# Pairing strands with a Pediococcus carbohydrate-binding protein

The starting design was a 92-residue minibinder that laid its first strand alongside a strand of the target, a carbohydrate-binding protein from Pediococcus pentosaceus. All structures and binding effects described here were computed, and none was measured.

Target sequence: MSSNGVLDAIDCEKELSINILSKMKTKLPFNNYEAMHLECMSGEDVLIDTKENDWVQIDRIEFNESIKGIEVEASTLKPTEIEIYISYNQKIGECVIDSTKSWNNFKRFSAPIQKVNGIQTICFKFKGLKNSVGRLANVKSFKFLRR

Starting binder sequence: QPPLPAALYGDDEDDVILRLVRGPDGTLYYINRKDDVIYVFVQEKGSSKIRKVVVKNPDGKLEVYELPDGSTKKVPVSKKLRQQVIDVLKRQ

Folding the sequences together gives this model.
């Protein structure tokens, strides 16, 4: 493996907190609308109140040719699909988050992704399954997987 | 060359892009610029909700609004919050 030559690059095989996001796209928080945001739950940041077509951006994730999947730590009452993108609308995979029967019961979900190399900016975009409306999955952490 | 998801999902009129900045005391700042106005949504450490928005007007003056149940009201700008916002915006 090549050495870690970039000081700001993030090792994608480590379990990464969702709180490393740098940008998000969501609706403005008005009085009656709970926008997607971070909440500290038992000492850990959790992305909550995700909605259809919201996304978060994570910068400088370093991939290598051995990376073939993603694992997401999440909870939900409403089945959610997290689409994973790099660069200009290049979808590299999607991870289904089945109901965990509680907003507070976190489980791990995995999915394959396309082969990607180098330092990437990634986006996670939230989609409700089966015409779900309202709050979608909470996300605590993610990591990329070999094989 | 790092990829940029530019204009990736800006096709909904009400959607905004927010930059996340974490302050040294654990306060979270969600920052949007619209025209010459900067909106800083403030979530204090330990809060489960965004409770304030700081508006930096084109003339540089700050206004603070609380986001209470069912209405938004203007409140005085504290010295502490003013300095926190100034510091956060410098790091952009």
């Amino acid at each position: 493996m090549s050495s870690n030559g970039v000081l700001d690059a993030i090792d994608c095989e480590k379990e990464l907190s969702i709180n490393i996001l740098s940008k998000m796209k969501t609706k403005l928080p008005f009085n009656n609308y709970e926008a997607m945001h971070l909440e500290c739950m038992s000492g850990e940041d959790v992305l909550i109140d995700t909605k259809e077509n919201d996304w978060v951006q994570i910068d400088r994730i370093e991939f290598n040719e051995s990376i073939k999947g993603i694992e997401v730590e999440a909870s939900t009452l409403k089945p959610t699909e997290i689409e994973i993108y790099i660069s200009y609308n290049q979808k590299i995979g999607e991870c289904v988050i089945d109901s965990t029967k509680s907003w507070n019961n976190f489980k791990r979900f995995s999915a394959p992704i396309q082969k990607v190399n180098g330092i990437q900016t990634i986006c996670f975009k939230f989609k409700g399954l089966k015409n779900s409306v309202g709050r979608l999955a909470n996300v605590k952490s993610f990591k990329f997987l070999r094989r | 060359q790092p990829p940029l998801p530019a204009a990736l999902y800006g096709d909904d009129e009400d959607d905004v892009i927010l930059r996340l900045v974490r302050g040294p005391d654990g306060t979270l700042y969600y920052i949007n610029r619209k025209d010459d106005v900067i909106y800083v949504f403030v979530q204090e450490k330990g809060s489960s909700k965004i409770r304030k928005v700081v508006v930096k007007n084109p003339d540089g003056k700050l206004e603070v609004y609380e986001l209470p149940d069912g209405s938004t009201k203007k409140v005085p700008v504290s010295k502490k919050l003013r300095q926190q916002v100034i510091d956060v915006l410098k790091r952009q």

The binder's Val16, Leu18 and Leu20 formed backbone hydrogen bonds with the target's Thr26, Met24 and Ser22, respectively. Its second and third strands reached the surface around target Leu28, His37 and Leu38, with salt bridges at the margins. Each variant was built on, and compared with, the best design so far, called the incumbent. Changes were always in the binder.

## The first helix and outlying contacts

The first variant changed leucine 8 to methionine, aspartate 15 to asparagine and tyrosine 30 to phenylalanine. Leu8 had touched target Cys123, and Asp15 had formed a salt bridge with target Lys25. Tyr30 had rested against target Met24 and His37 while hydrogen-bonding to the backbone of Leu38.

Predicted affinity was far lower. Met8 only grazed target Leu28, Asn15 lost the salt bridge, and Phe30 kept just the Met24 contact. Losing the tyrosine hydroxyl may have mattered, though the changes were not separated.

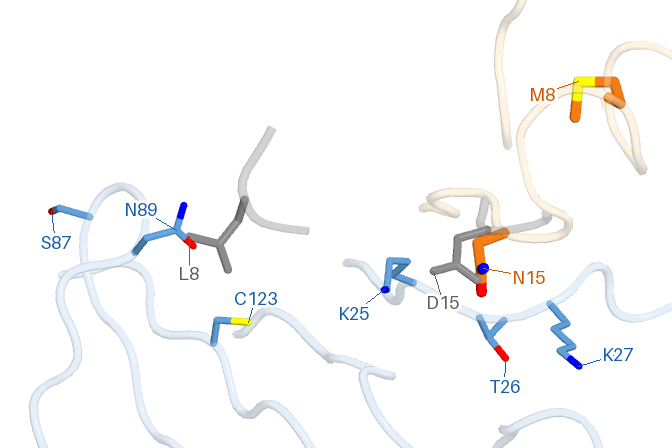
Aspartate 15 to asparagine and leucine 8 to methionine near target Lys25, Thr26 and Cys123, with old side chains gray, new ones orange and target residues blue. Each close-up shows one of several predicted models, with close polar atoms joined by dashes; a bond that most other predictions lack is treated as absent in the text.

Proline 68 to leucine altered a loop residue that had brushed target Asn31. Predicted binding was essentially unchanged. The leucine brushed target Tyr33 instead, suggesting a position too peripheral to matter much.

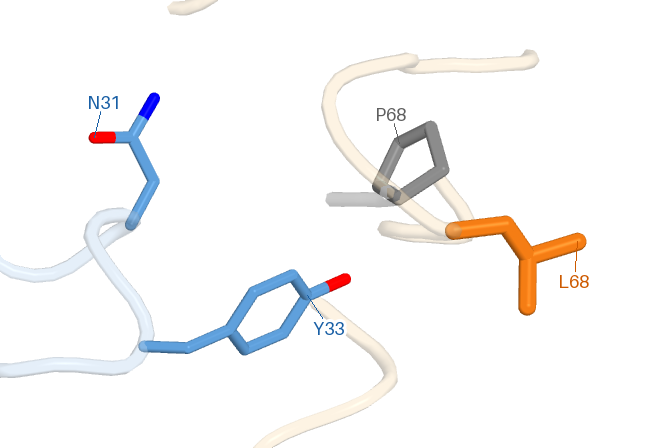
Proline 68 to leucine, with target Asn31 and Tyr33.

Leucine 8 to isoleucine reshaped the helix residue touching target Cys123. Predicted affinity stayed about the same. Ile8 kept that contact and added both packing and a backbone hydrogen bond with target Trp55, so the extra contacts brought no evident benefit.

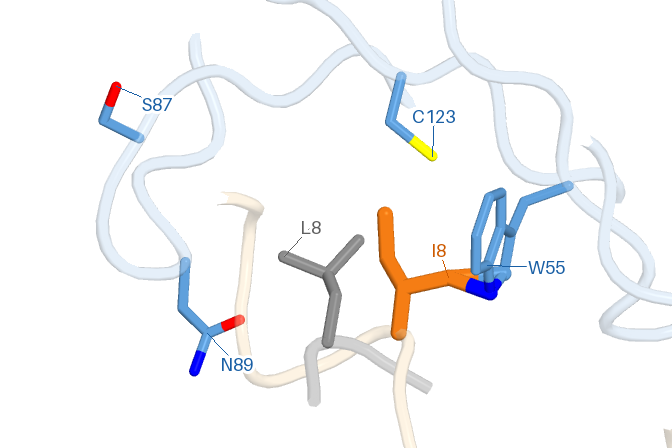
Leucine 8 to isoleucine, with target Trp55 and Cys123.

## Around the target's His37 and Leu38

Glutamine 43 to methionine replaced a third-strand residue that hydrogen-bonded to the backbone of target Leu38. The change was predicted to diminish binding. Met43 lay against target His37 and the binder shifted. Methionine has no amide to offer that backbone, and nonpolar contact apparently could not compensate.

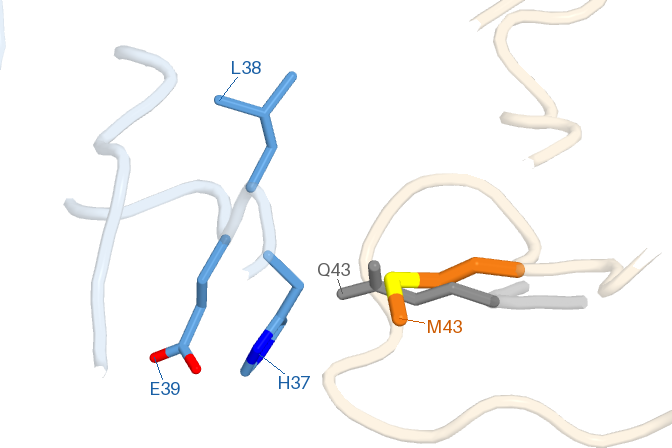
Glutamine 43 to methionine, with target His37, Leu38 and Glu39.

Tyrosine 30 to threonine shortened the side chain that reached target Met24, His37 and Leu38. Predicted affinity was lower. Thr30 made no lasting target contact, the pose moved, and the binder's Gln43 and Ser48 lost their hydrogen bonds too. The tyrosine's long ring probably helped position this whole region.

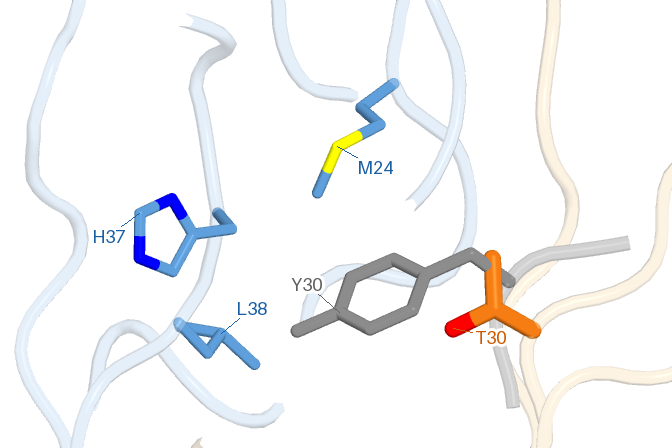
Tyrosine 30 to threonine, with target Met24, His37 and Leu38.

Another variant combined leucine 8 to tyrosine, aspartate 15 to phenylalanine and glutamine 43 to methionine, at positions contacting target Cys123, Lys25 and Leu38, respectively. It was predicted to diminish binding sharply. In a shifted pose, Tyr8 met target Phe30 and Asn31, Phe15 lay along target Lys25 through Lys27, and Met43 had no stable partner. The methionine, unfavorable alone, likely explained part of the loss.

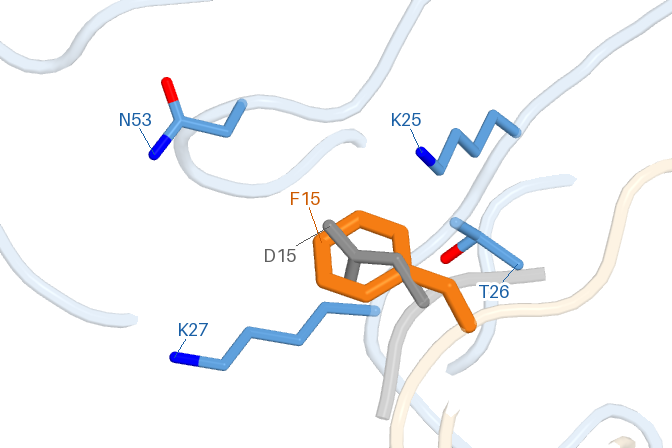
Aspartate 15 to phenylalanine, with target Lys25, Thr26 and Lys27.

## The first strand and nearby loops

Arginine 19 to asparagine changed a first-strand residue that sat close to target Lys23. This was predicted to boost binding, and the variant became the incumbent. Asn19 made only glancing contact with target Ser22 and Lys23, and the pose adjusted. Relief of repulsion between two positive charges was the likely reason, outweighing the loss of a salt bridge from binder Lys49 to target Glu34.

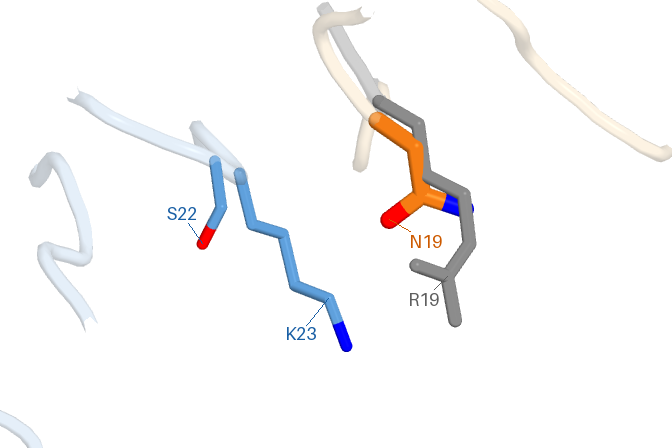
Arginine 19 to asparagine, with target Ser22 and Lys23.

Leucine 4 to histidine, on the new incumbent, altered a loop residue with no regular target contact. Predicted affinity held level. The histidine also stayed clear of the target, which probably explained the indifference.

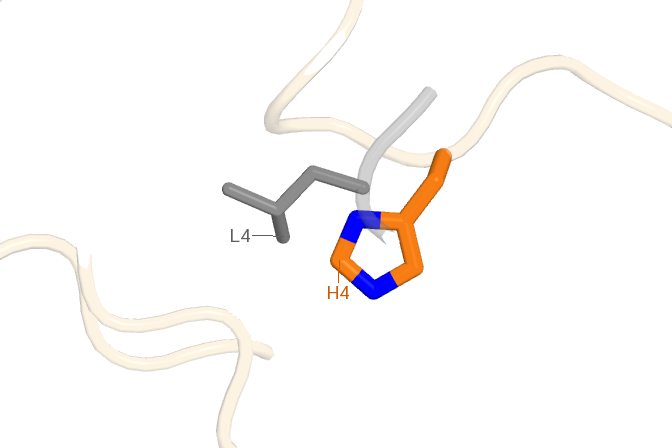
Leucine 4 to histidine, with the old binder laid onto the new pose and no target residue close enough to draw.

Leucine 18 to glutamate replaced a residue that met target Met24 through both backbone and side chain. Predicted affinity was much lower. The backbone bond survived, but the side chain moved to target Phe30 and the binder's Val16 lost target Leu28. Placing a charge among nonpolar residues was probably costly, and new salt bridges to target Lys27 did not rescue the shifted pose.

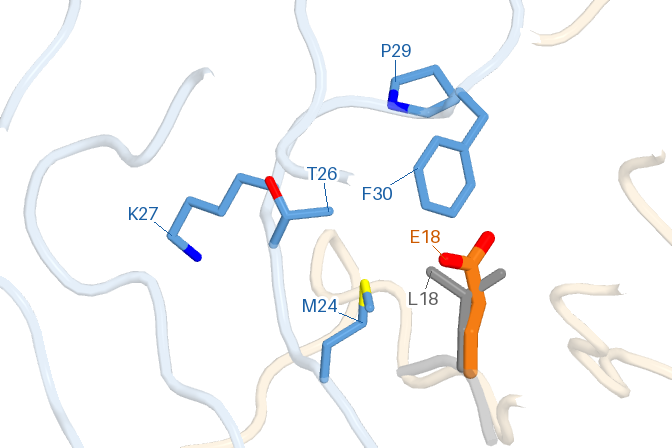
Leucine 18 to glutamate, with target Met24, Thr26 and Phe30.

Aspartate 15 to asparagine was then tried alone. In this incumbent, the aspartate touched target Lys25 and Thr26 without a salt bridge. Predicted binding hardly moved. Asn15 kept the Lys25 contact, suggesting the negative charge was dispensable in this pose.

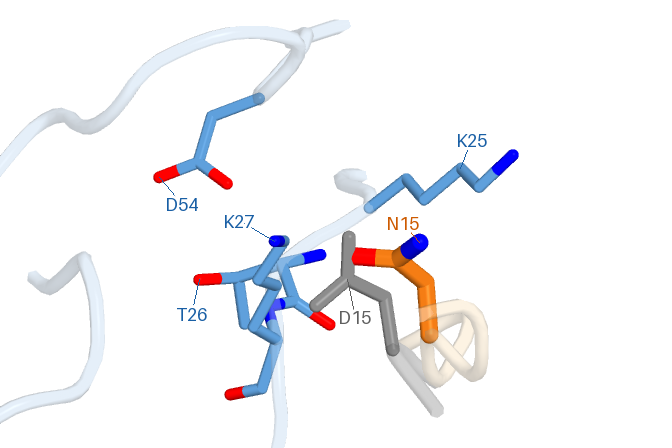
Aspartate 15 to asparagine, with target Lys25, Thr26 and Lys27.

Leucine 20 to isoleucine varied the residue that leaned on target Leu21 and paired with the backbone of Ser22. The result was a similar predicted affinity. Ile20 preserved both interactions and added packing with target Ser22 and Met24, as though either branched hydrophobic shape would serve.

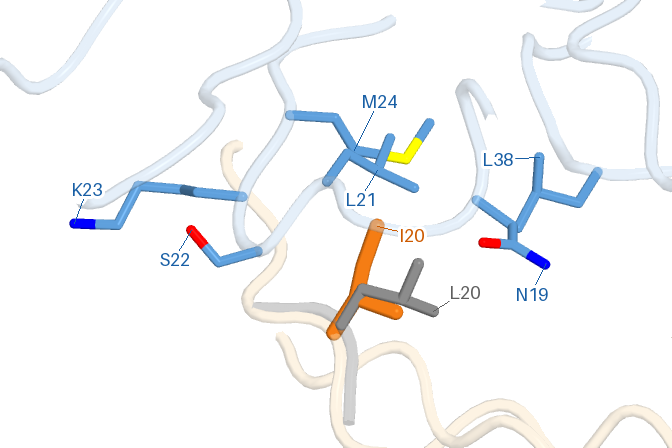
Leucine 20 to isoleucine, with target Leu21, Ser22 and Met24.

Asparagine 19 to glutamine came with arginine 22 to proline and tyrosine 30 to phenylalanine. Asn19 had skimmed target Ser22 and Lys23, Arg22 had formed a salt bridge with target Asp45, and Tyr30 had engaged target Met24, His37 and Leu38.

Together they were predicted to diminish binding greatly. Gln19 touched target Lys23, Pro22 lost the salt bridge, and the new phenylalanine met target Met24 and Phe30 without bonding to Leu38. Either lost polar interaction could have contributed, as could proline's poor fit in a strand.

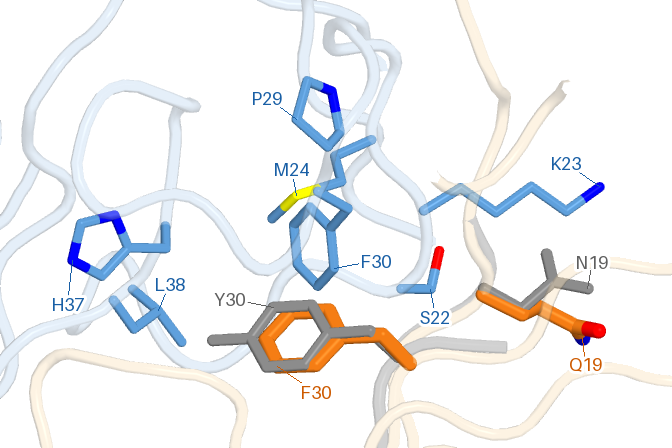
Tyrosine 30 to phenylalanine and asparagine 19 to glutamine, with target Lys23, Met24, His37 and Leu38.

Isoleucine 17 to valine, leucine 20 to phenylalanine and phenylalanine 41 to valine were made together. Ile17 had contacted target Lys23, Lys25 and Trp55; Leu20, target Leu21 and Ser22; and Phe41, target Leu28.

Predicted affinity remained comparable. Val17 lost target Lys23 and Val41 made only light contacts, while Phe20 additionally reached target Met24 and Leu38. Gains may have offset losses, or these positions may simply have tolerated different nonpolar sizes.

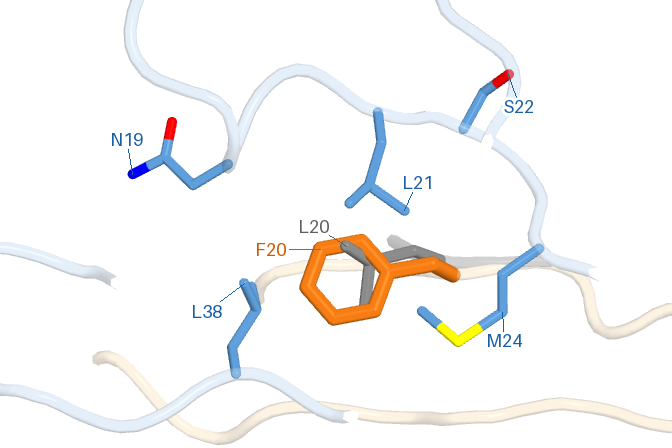
Leucine 20 to phenylalanine, with target Leu21, Met24 and Leu38.

## The sheet face and flanking loops

One variant changed valine 16 to threonine, leucine 28 to lysine and tyrosine 30 to aspartate. Val16 had paired with target Thr26 and touched target Leu28. The binder's own Leu28 had rested on target Leu38, and Tyr30 had contacted target Met24, His37 and Leu38.

Predicted affinity was far lower, and the binder could not be placed reliably, leaving its new contacts unknown. Polar and charged groups plausibly suited this largely nonpolar surface poorly.

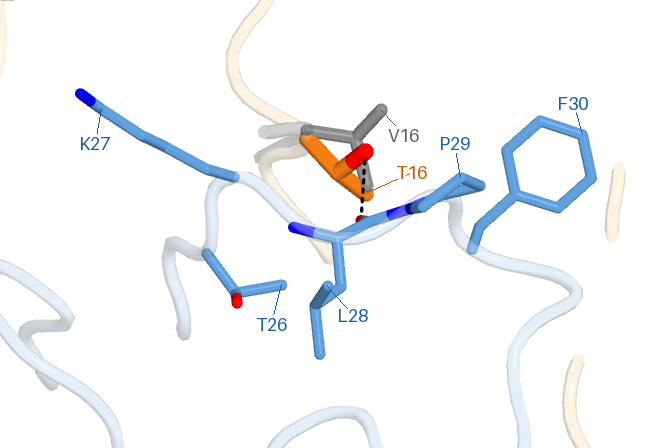
Valine 16 to threonine, with target Thr26, Leu28 and Phe30.

Three loop changes came together: aspartate 11 to glycine, aspartate 15 to proline and isoleucine 50 to proline. Asp11 had lacked a consistent partner, Asp15 had touched target Lys25 and Thr26, and Ile50 had touched target Asn32.

Predicted affinity was higher, and this variant became the incumbent, carrying Asn19 along. Gly11 remained out of contact, Pro15 lay against target Lys25, and both Pro50 and the binder's Lys49 met target His37. The prolines may have steadied useful loop shapes, but no single change could be credited.

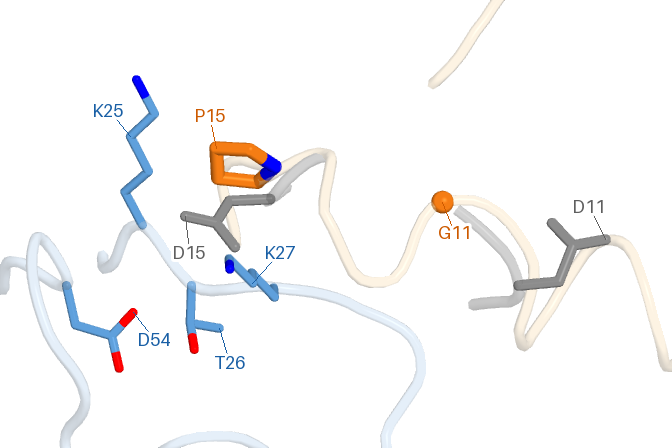
Aspartate 15 to proline and aspartate 11 to glycine, with target Lys25, Thr26 and Lys27.

Leucine 28 to isoleucine joined glutamine 43 to leucine and serine 48 to lysine. The first two positions had engaged target Leu38, by packing and a hydrogen bond respectively, while Ser48 had bonded through its backbone to target His37 and touched Glu39.

The combination was predicted to diminish binding substantially. Ile28 and Leu43 scarcely reached target Leu38, and Lys48 kept only the Glu39 contact. The loss of both hydrogen bonds and looser packing nearby were likely contributors.

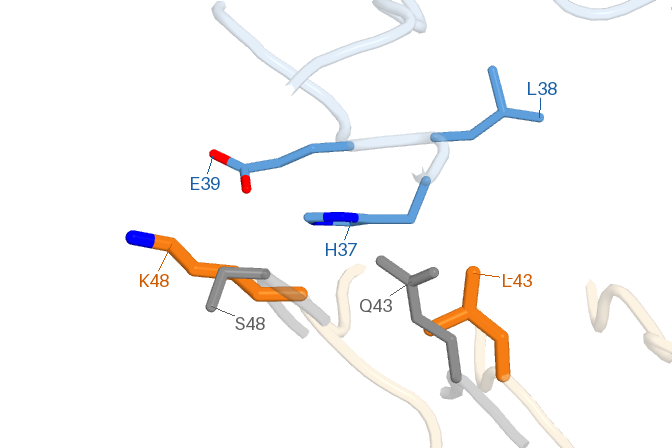
Serine 48 to lysine and glutamine 43 to leucine, with target His37, Leu38 and Glu39.

## Along the paired strands

Aspartate 12 to glutamine, valine 16 to isoleucine and isoleucine 17 to glutamine formed another variant. Asp12 had grazed target Leu28, Val16 had engaged target Thr26 and Leu28, and Ile17 had rested against target Lys23, Lys25 and Trp55.

Predicted affinity fell steeply. Gln12 lost contact, Ile16 kept only its backbone bond, and Gln17 gave up target Trp55 and skimmed Lys23 through Lys25. Strand pairing apparently needed support from nonpolar side-chain contacts.

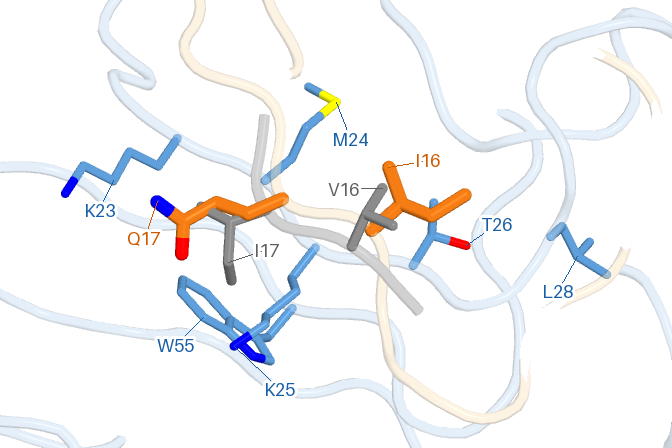
Valine 16 to isoleucine and isoleucine 17 to glutamine, with target Lys25, Thr26, Leu28 and Trp55.

Isoleucine 17 to valine returned alongside arginine 22 to lysine and tyrosine 30 to isoleucine. Ile17 had met target Lys23, Lys25 and Trp55; Arg22, target Asp45; and Tyr30, target Met24, His37 and Leu38.

This set was predicted to diminish binding severely. Val17 kept target Lys25 and Trp55, but Lys22 formed no salt bridge and Ile30 only brushed target Met24. Binder residues 48 to 50 also lost target His37. Because Val17 had appeared in a neutral variant, the other two changes were likelier causes.

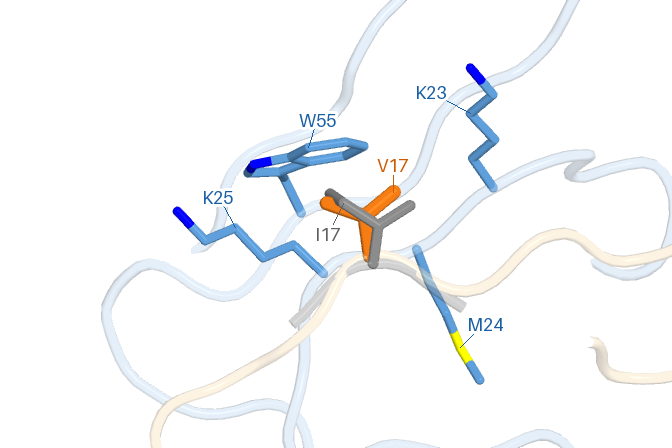
Isoleucine 17 to valine, with target Lys23, Lys25 and Trp55.

Glycine 10 to valine was combined with leucine 18 to tyrosine and leucine 20 to glutamine. Gly10 had made no sustained contact. Leu18 had touched target Met24 and Leu28, and Leu20 target Leu21, both also joining the strand pairing.

Predicted affinity was much lower. Val10 grazed target Asn53 and Lys125, Tyr18 bonded to the backbone of target Phe30, and Gln20 to those of target Asn19 and Leu21. Yet the binder shifted, its Val16 and Phe41 losing target Leu28 and its Tyr30 losing target His37. The new hydrogen bonds seemed a poor trade for that packing.

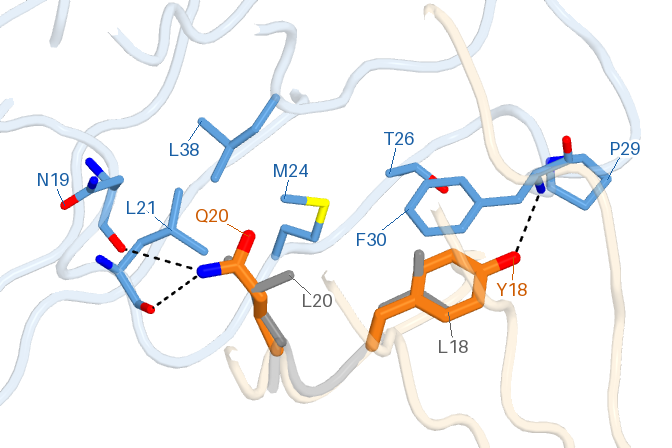
Leucine 18 to tyrosine and leucine 20 to glutamine, with target Asn19, Leu21, Met24 and Phe30.

## What this target wants from a binder

The best design carried four changes: arginine 19 to asparagine, aspartate 11 to glycine, aspartate 15 to proline and isoleucine 50 to proline. Its interface was modelled with confidence, and its predicted affinity was higher than the starting design's.

Final binder sequence: QPPLPAALYGGDEDPVILNLVRGPDGTLYYINRKDDVIYVFVQEKGSSKPRKVVVKNPDGKLEVYELPDGSTKKVPVSKKLRQQVIDVLKRQ

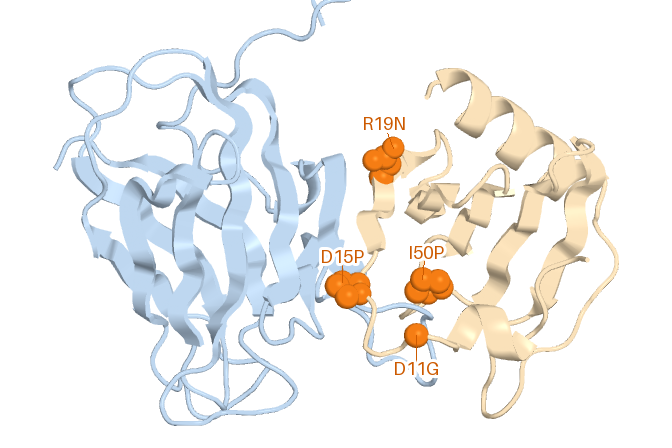
The final complex, with the target pale blue, the binder pale orange and side chains that differ from the start shown as orange spheres.

The predictions favored a binder strand paired with target Ser22, Met24 and Thr26 and backed by nonpolar side chains: valine at 16, isoleucine or perhaps valine at 17, leucine at 18, and a hydrophobic residue with some freedom of shape at 20. At binder position 19, beside target Lys23, they preferred neutral asparagine to arginine.

They also favored the binder's Tyr30 and Gln43, both hydrogen-bonded to the backbone of target Leu38. Support for keeping binder Arg22, Leu28 and Ser48 came only from combined changes, as did support for Gly11, Pro15 and Pro50.

The predictions argued against a negative charge at binder position 18, a positive one at 19, replacing Tyr30 or Gln43, and trading established nonpolar packing for extra polar contacts.